# Ferrous iron transporter FeoA-like domain-containing protein: an antibody Fv, design by design

Target, a domain from unclassified Sulfurovum: MSIVDMNIGEKAKVVDIHAQKDLKLRLQSLGLTRGADIEVRGFAIGKQNVELLVDDTLVGLRQTEMKLIEVQKVER

Starting antibody Fv, heavy chain (H:) and light chain (L:), each numbered sequentially: VH: QVQLQESGAEVMKPGASVKISCKATGYTFTDYYMEWMKQRPGGGLEYIGEIYLSTGETYYNEKFKGKATFTADTSSNTAYMQLSSLTSEDSAVYYCARRSGGKNYWGQGTTLTVSS VL: DIELTQSPATLSVTPGDSVSLSCRASQSVENDLHWYQQKSHEPPRLLIKYANELQSGIPSRFSGSGSGTDFTLSINSVETEDFGMYFCGQSLDLPRTFGGGTKLEIK

Every structure and every effect on binding described here was computed, by scoring the interfaces that a structure prediction model produces; nothing was measured.

## H:Y52G, H:S100G and L:L94F

What happens when two heavy-chain loop residues, H:Tyr52 in CDR-H2 and H:Ser100 in CDR-H3, are both cut back to glycine while L:Leu94 in CDR-L3 becomes phenylalanine?

The design is strongly disfavored by the calculation, so the starting Fv remains the incumbent. There, H:Tyr52 lies against the target's Met1, Ser2 and Asp5 and hydrogen-bonds to Asp5 and to the backbone of Ser2; H:Gly52 holds nothing steadily. H:Ser100 gives up its hydrogen bond to the target's Glu70, and L:Phe94 keeps Ala19 but not His18 or Gln20. Glycine has no side chain to replace what is removed, which probably contributes, though the three mutations cannot be separated.

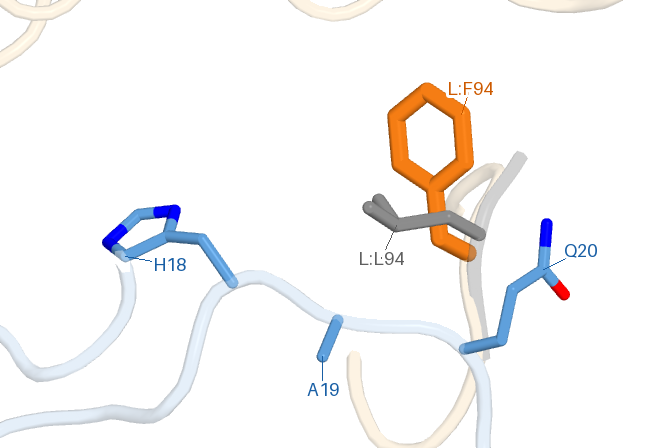
Close-up of L:L94F with target residues His18, Ala19 and Gln20; the old side chain is gray, the new one orange and the target blue. Each close-up shows one of several predicted models, with close polar atoms joined by dashes; the text goes by what most predictions agree on, which may be fewer bonds.

## L:D93H

L:Asp93 sits in CDR-L3. What if this acid becomes histidine, with nothing else altered?

Predicted affinity is far lower, and the incumbent stays. L:Asp93 touches the target's Lys21 and hydrogen-bonds to its backbone. The model cannot place L:His93 reliably, so its new contacts are unknown. A plausible reason is that histidine lacks the negative charge that suits a neighbor like lysine.

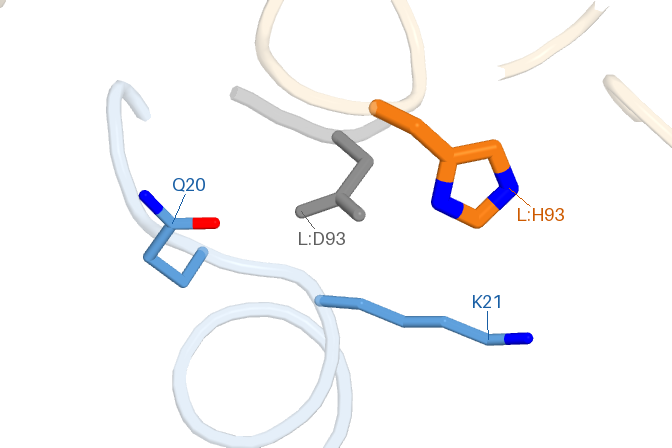
Close-up of L:D93H with target residues Gln20 and Lys21.

## H:E50S, H:S100R and L:L92Y

Can the interface take a smaller H:Ser50 in CDR-H2, a long, charged H:Arg100 in CDR-H3 and an aromatic L:Tyr92 in CDR-L3 all at once?

This design underperforms in silico by a wide margin and is not carried forward. In the incumbent, H:Glu50 contacts and hydrogen-bonds to the target's His18, H:Ser100 hydrogen-bonds to Glu70, and L:Leu92 covers Lys21 and Lys24. None of the three replacements is positioned with confidence. Serine is too short to stand in fully for glutamate, which may matter, but the blame cannot be divided among the three.

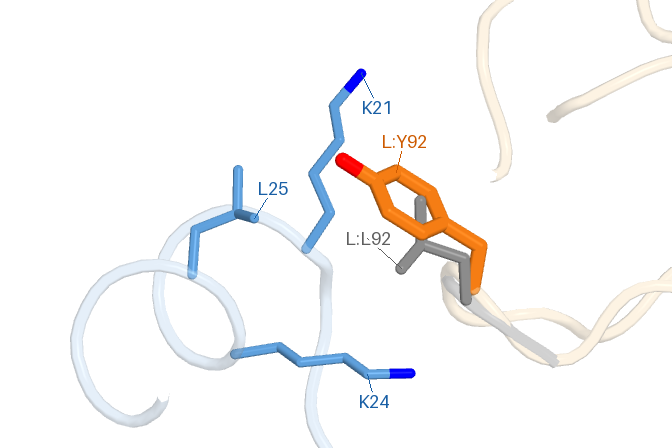
Close-up of L:L92Y with target residues Lys21, Lys24 and Leu25.

## L:N31D and L:D32E

Two neighbors in CDR-L1 change together: L:Asn31 gains a negative charge, and L:Asp32 keeps its charge on a longer side chain. How does the pair fare?

It is favored by the calculation and becomes the incumbent. L:Asn31 had no steady contact, whereas L:Asp31 forms a salt bridge with the target's Arg34, taking over from L:Glu53, which loses its own. L:Glu32 keeps the salt bridge with Lys24, although it also sits near the like-charged Asp16. L:Leu92 adds a backbone hydrogen bond to Lys24. An acid facing Arg34 makes sense on charge alone, but the two mutations were not tested apart.

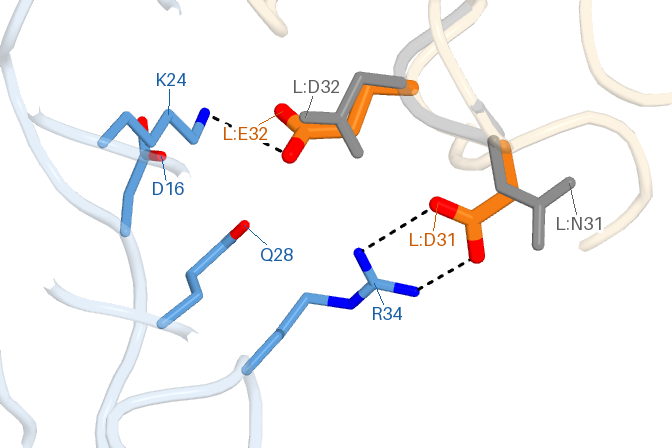
Close-up of L:N31D and L:D32E with target residues Asp16, Lys24, Gln28 and Arg34.

## H:Y52R and L:S28G

Would arginine do at H:52, in CDR-H2, when L:Ser28 in CDR-L1 is also reduced to glycine?

By the score, this design is far inferior, and the incumbent holds. H:Tyr52 has the contacts already described with the target's Met1, Ser2 and Asp5, while L:Ser28 offers a backbone hydrogen bond to Lys21. Neither new residue has a trustworthy position. Arginine could in principle attract Asp5, but it gives up the aromatic ring, which may be the larger loss; L:S28G clouds the comparison.

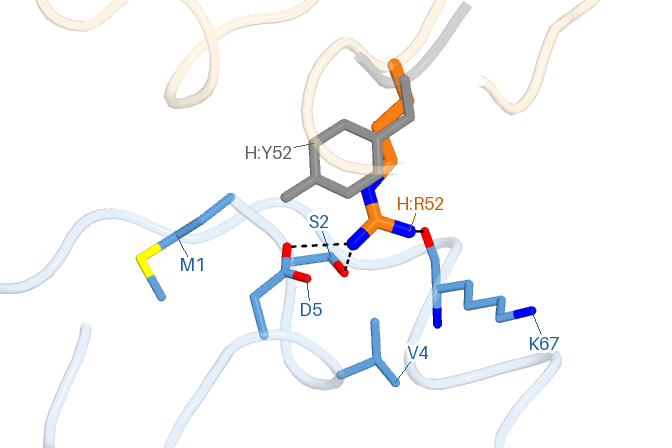
Close-up of H:Y52R with target residues Met1, Ser2, Val4, Asp5 and Lys67.

## L:Y50S, L:D93W and L:R96L

What if the light chain loses an aromatic ring at L:50 in CDR-L2, an acid at L:93 and a base at L:96, the last two both in CDR-L3?

Predicted affinity decreases sharply, so none of these mutations is kept. In the incumbent, L:Tyr50 lies on the target's Arg34, L:Asp93 touches Gln20 and Lys21 and hydrogen-bonds to the Lys21 backbone, and L:Arg96 forms a salt bridge with Asp16. The replacements cannot be located dependably. Leucine has no charge to offer Asp16, and tryptophan none to offer Lys21, so lost charge is a reasonable suspect, though not a proven one.

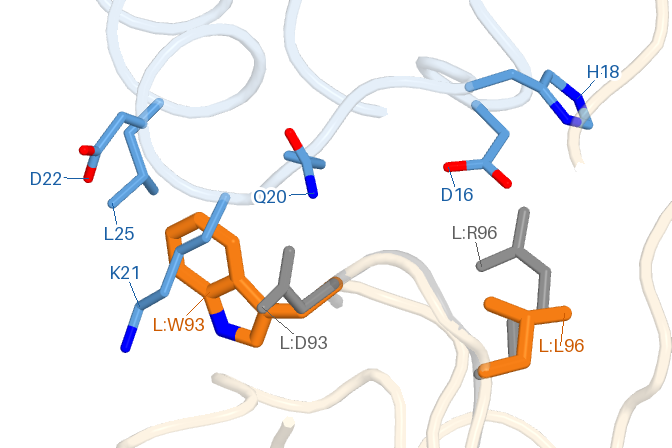
Close-up of L:D93W and L:R96L, the variant laid onto the earlier design's pose, with target residues Asp16, His18, Gln20, Lys21, Asp22 and Leu25.

## H:Y33F

H:Tyr33 in CDR-H1 differs from phenylalanine only by a hydroxyl group. Does removing that group matter?

Yes: the design outperforms the incumbent in silico and replaces it. H:Phe33 still rests against the target's His18 and Glu70, but the hydrogen bond to the backbone of Lys67 is gone. Since this mutation stands alone, the gain belongs to it. The contact list shows only a loss; perhaps the ring does the useful work here and a buried hydroxyl costs more than its bond returns.

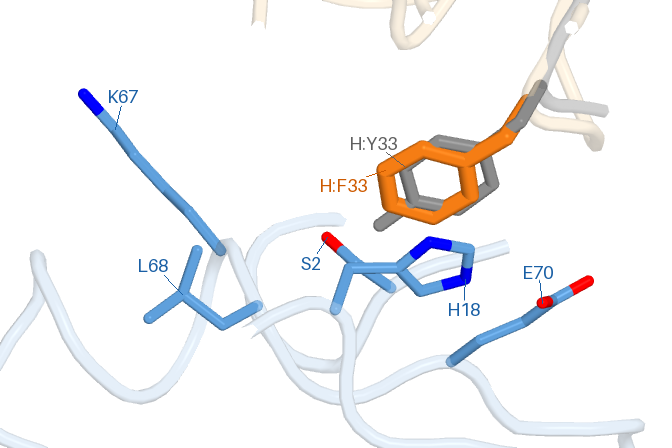
Close-up of H:Y33F with target residues Ser2, His18, Lys67, Leu68 and Glu70.

## L:Y50E

L:Tyr50 in CDR-L2 is a neutral aromatic residue. What does an acid do in its place?

It is disfavored by the calculation, and the incumbent stays. The contacts alone would suggest otherwise: L:Glu50 still touches the target's Arg34 and adds a salt bridge with it. One possible reading is that Arg34, already paired with L:Asp31, gains little from a second acid and misses the aromatic surface.

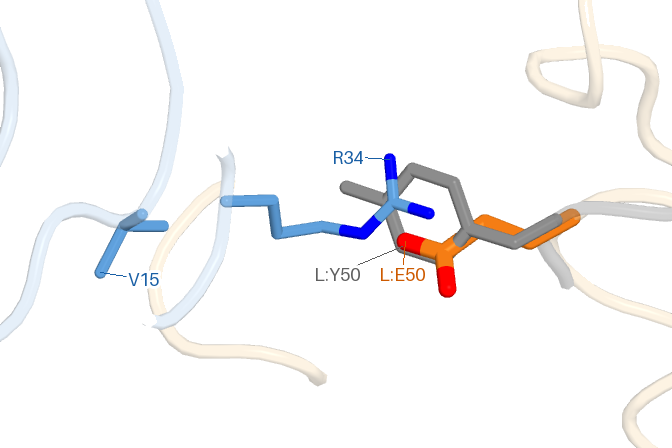
Close-up of L:Y50E with target residues Val15 and Arg34.

## H:R99K and L:L94P

How does the interface respond when H:Arg99 in CDR-H3 becomes lysine, keeping its charge, and L:Leu94 in CDR-L3 becomes proline?

Predicted affinity is far lower than the incumbent's, and the design is dropped. H:Arg99 had a salt bridge with the target's Asp16, and L:Leu94 lay against His18 and Ala19. Neither replacement is modelled with confidence. Proline is both smaller and more rigid than leucine, which could disturb the loop, but the conservative change at H:99 cannot be cleared either.

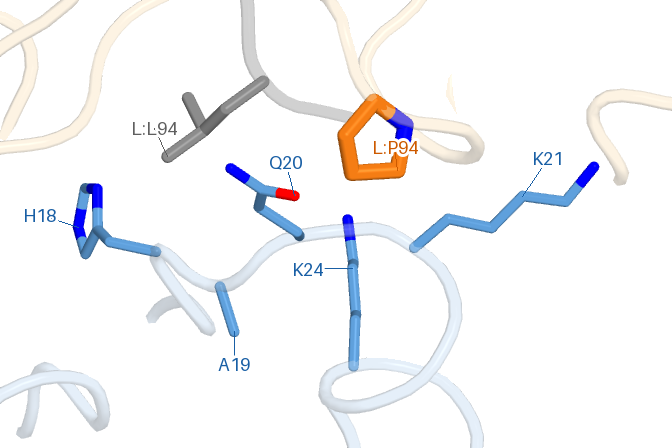
Close-up of L:L94P with target residues His18, Ala19, Gln20, Lys21 and Lys24.

## H:Y32M, H:Y52M and L:Y50D

Three tyrosines go at once: H:32 in CDR-H1 and H:52 in CDR-H2 become methionine, and L:50 in CDR-L2 becomes aspartate. Can the interface manage without them?

The design is inferior by the score, and by a large margin, so the incumbent is unchanged. H:Tyr32 had only marginal contact with the target's Glu70. H:Tyr52 had its full set of contacts with Met1, Ser2 and Asp5, and L:Tyr50 covered Arg34. No replacement settles into a dependable position. Methionine is greasy but cannot hydrogen-bond as tyrosine does, a likely handicap beside Asp5.

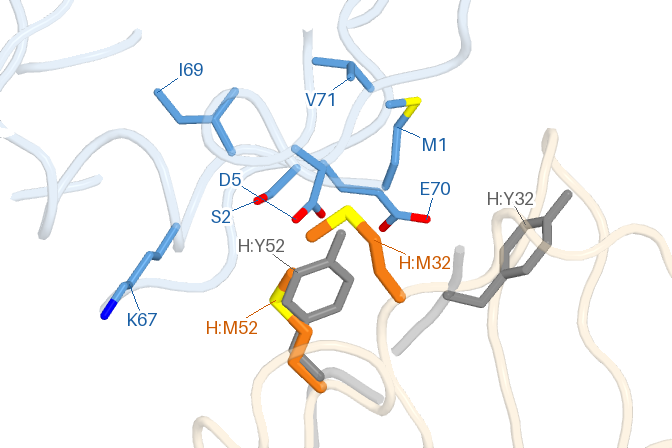
Close-up of H:Y52M and H:Y32M with target residues Met1, Ser2, Asp5, Lys67, Ile69, Glu70 and Val71.

## H:K103E, L:L92F and L:L94W

What if two leucines in CDR-L3 both give way to larger aromatics, L:Phe92 and L:Trp94, while H:Lys103 in CDR-H3 reverses its charge?

Predicted affinity increases, and this design is the new incumbent. L:Phe92 keeps the target's Lys21 and Lys24, including the backbone hydrogen bond to Lys24, and reaches Leu25 as well. L:Trp94 retains His18 and Ala19 and adds a backbone-to-backbone hydrogen bond with Ala19. H:103 has no steady contact before or after. Elsewhere, H:Tyr59 now meets Leu68 and L:Glu30 hydrogen-bonds to Gln28, while L:Ser28 loses its bond to Lys21. The broader aromatic surface probably helps, though the three mutations arrive together.

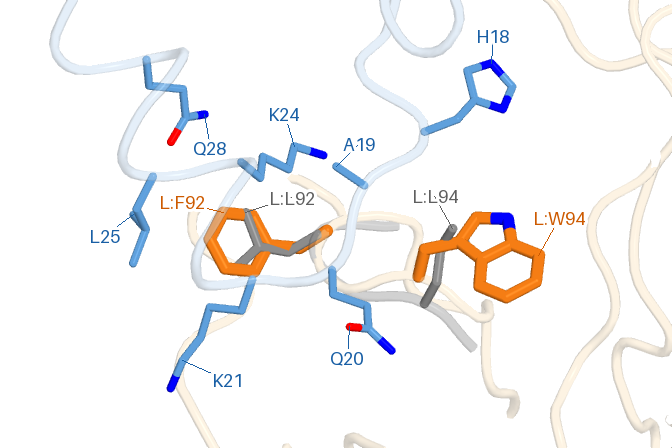
Close-up of L:L92F and L:L94W with target residues His18, Ala19, Gln20, Lys21, Lys24, Leu25 and Gln28.

## H:Y52K, L:E30Q and L:Y50E

Here H:Tyr52 in CDR-H2 becomes lysine, L:Glu30 in CDR-L1 becomes its neutral counterpart glutamine, and L:Tyr50 in CDR-L2 becomes glutamate. Does the added charge pay?

No, the design underperforms in silico by a wide margin, and the incumbent remains. H:Lys52 forms a salt bridge with the target's Asp5 and a hydrogen bond to Ser2, but the packing against Met1, Ser2 and Asp5 is gone. L:Gln30 still hydrogen-bonds to Gln28. L:Glu50 and L:Glu32 both gain salt bridges with Arg34. New charge pairs evidently do not rescue the prediction; the lost tyrosine rings are a plausible cause.

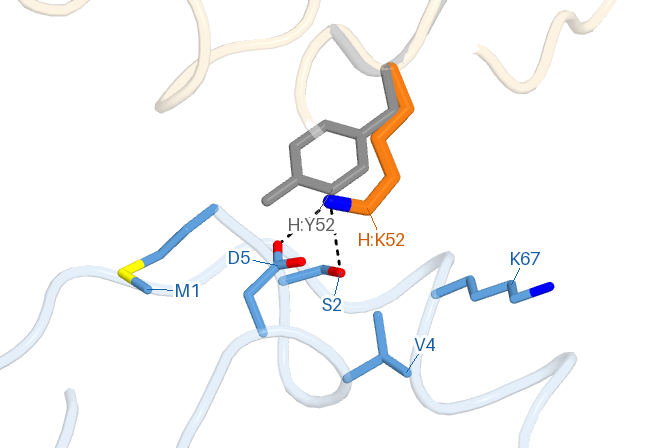
Close-up of H:Y52K with target residues Met1, Ser2, Val4, Asp5 and Lys67.

## H:G101L

H:Gly101 in CDR-H3 has no side chain. Is leucine, which brings a greasy one, an improvement?

Predicted affinity is lower, so glycine stays in the incumbent. H:Leu101 makes firm contact with the target's Val15, where glycine had only a slight touch, yet L:Glu30 loses its hydrogen bond to Gln28. The better local contact does not explain the result; possibly the extra bulk costs more than it earns.

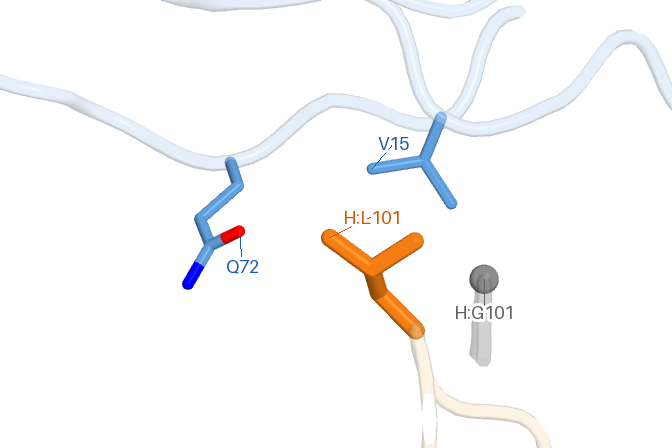
Close-up of H:G101L with target residues Val15 and Gln72.

## H:E57D, H:R99L and L:E30Q

What follows when H:Glu57 in CDR-H2 is shortened to aspartate, H:Arg99 in CDR-H3 loses its charge as leucine, and L:Glu30 in CDR-L1 becomes neutral glutamine?

The combination is superior by the score and becomes the incumbent. H:Asp57 keeps the salt bridge with the target's Lys67 and packs against it too. H:Leu99 has no steady contact, so the salt bridge with Asp16 disappears, but H:Ser100 now touches Asp16 and H:Gly101 gives it a backbone hydrogen bond. L:Gln30 holds on to Gln28. Polar contacts from the neighbors may compensate for the missing arginine, but no single mutation can claim the gain.

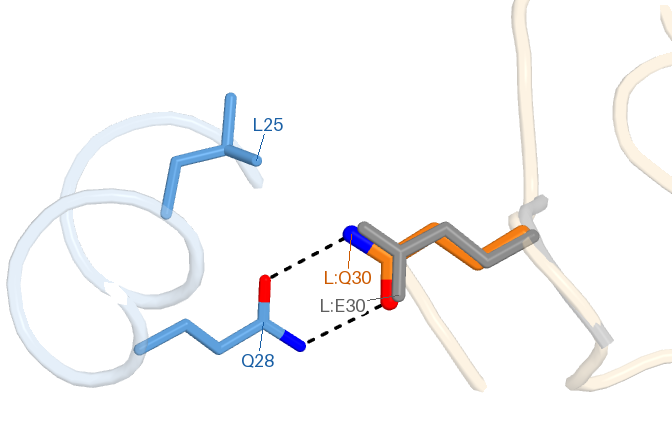
Close-up of L:E30Q with target residues Leu25 and Gln28.

## H:E50T and L:D93W

Two acids are removed: H:Glu50 in CDR-H2 becomes threonine and L:Asp93 in CDR-L3 becomes tryptophan. Are they dispensable?

Not according to the model: the design is strongly disfavored by the calculation and goes no further. H:Thr50 has no steady contact, so the hydrogen bond and packing to the target's His18 are lost. L:Trp93 touches Lys21 and Leu25 but drops the hydrogen bond to the Lys21 backbone. L:Phe92 shifts from Lys21 to Gln28, and H:Ser100 and H:Gly101 lose Asp16. Threonine is probably too short to do glutamate's job, though either mutation could be responsible.

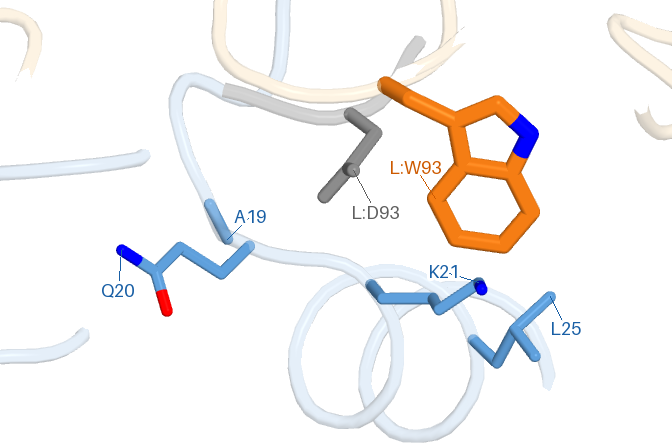
Close-up of L:D93W with target residues Ala19, Gln20, Lys21 and Leu25.

## L:Q27R

L:Gln27 in CDR-L1 is neutral. What if it becomes a positively charged arginine?

Predicted affinity is essentially unchanged, and the incumbent is kept. L:Gln27 hydrogen-bonds to the target's Lys21; L:Arg27 instead brings a like charge close to that lysine, which looks unhelpful on paper. L:Asp93 picks up contact with Gln20. Perhaps this position simply carries little weight.

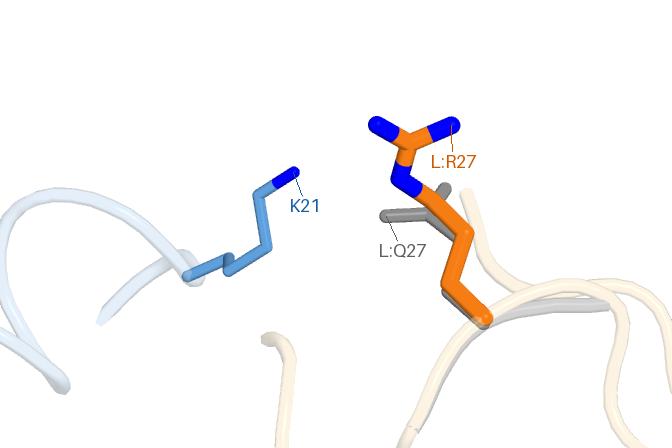
Close-up of L:Q27R with target residue Lys21.

## H:D57Y

Should H:57 in CDR-H2 remain a small acid, or would a large aromatic tyrosine serve better?

The tyrosine design is inferior by the score, and aspartate stays. H:Tyr57 trades the salt bridge and packing with the target's Lys67 for contact with Leu68, where it displaces H:Tyr59. H:Thr55 gains Val4 and L:Asp93 gains Gln20, while H:Tyr52 loses Ser2 packing and H:Ser100 loses Asp16. The missing negative charge opposite Lys67 is the likeliest reason.

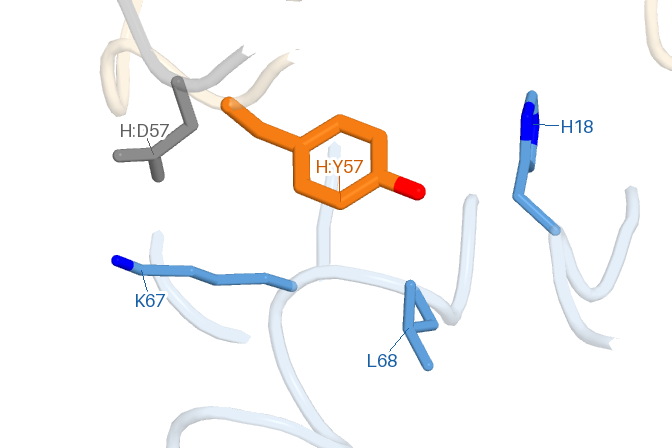
Close-up of H:D57Y with target residues His18, Lys67 and Leu68.

## H:F33L

H:Phe33 in CDR-H1 is greasy and aromatic. Is leucine, greasy but not aromatic, good enough?

Predicted affinity decreases, so phenylalanine is retained. H:Leu33 still touches the target's His18 and Glu70, but H:Tyr52 shifts: it loses Met1 and its hydrogen bonds to Asp5 and the Ser2 backbone, gaining one to the Lys67 backbone. H:Ser100 gains a hydrogen bond to His18, and L:Asp93 gains contact with Gln20. A flat ring seems to suit this spot better than a branched chain.

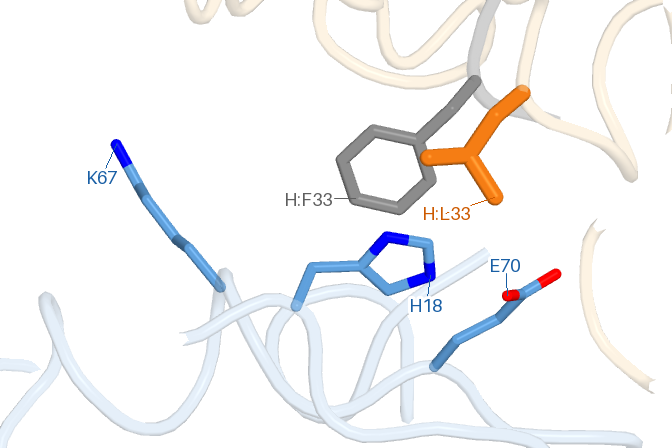
Close-up of H:F33L with target residues His18, Lys67 and Glu70.

## Which design stands at the end?

The best design is the one carrying H:E57D, H:R99L and L:E30Q on top of the earlier accepted mutations. Its predicted affinity is far higher than that of the starting Fv, and its interface is modelled with confidence.

Final Fv: VH: QVQLQESGAEVMKPGASVKISCKATGYTFTDYFMEWMKQRPGGGLEYIGEIYLSTGDTYYNEKFKGKATFTADTSSNTAYMQLSSLTSEDSAVYYCARLSGGENYWGQGTTLTVSS VL: DIELTQSPATLSVTPGDSVSLSCRASQSVQDELHWYQQKSHEPPRLLIKYANELQSGIPSRFSGSGSGTDFTLSINSVETEDFGMYFCGQSFDWPRTFGGGTKLEIK

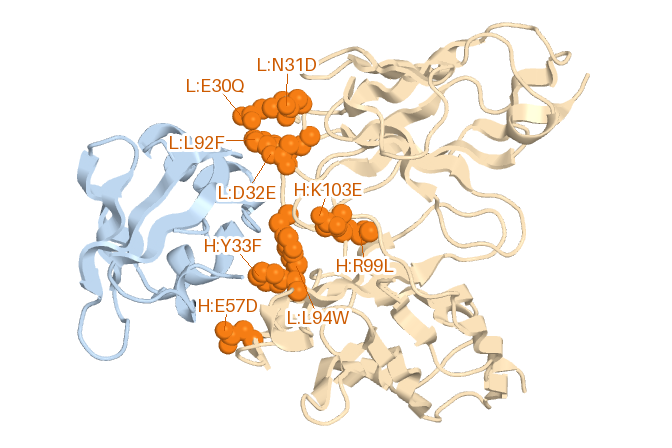
The whole final complex, with the target pale blue, the binder pale orange and the side chains that differ from the start shown as orange spheres.

## What does this target want from a binder?

The predictions favor acids opposite the target's basic residues. H:Asp57 faces Lys67, and tyrosine there is worse on its own. L:Asp93 serves Lys21, and histidine alone is far worse. L:Asp31 and L:Glu32 answer Arg34 and Lys24, though they were only tried as a pair. H:Glu50 meets His18; both shorter replacements appear in far weaker designs, but never alone.

They also favor aromatic rings at particular places. H:33 prefers phenylalanine to both tyrosine and leucine. H:Tyr52, over Met1, Ser2 and Asp5, is best left alone: glycine, arginine, methionine and lysine all come with large losses, always in company. L:Tyr50 belongs over Arg34, where glutamate alone is worse despite its salt bridge. L:Phe92 and L:Trp94 appear to suit the stretch from His18 to Leu25, but their gain is shared.

Near Asp16, a small H:Gly101 is preferred to leucine, and H:Ser100 is worth keeping, with less certainty. H:99 does not need its positive charge in the final context, and L:27 tolerates either glutamine or arginine.

What to avoid, then, is trading an established acid or ring for a contact that merely looks good. Several designs gain a salt bridge or a greasy contact and still score worse, so a new contact is best judged together with what it displaces.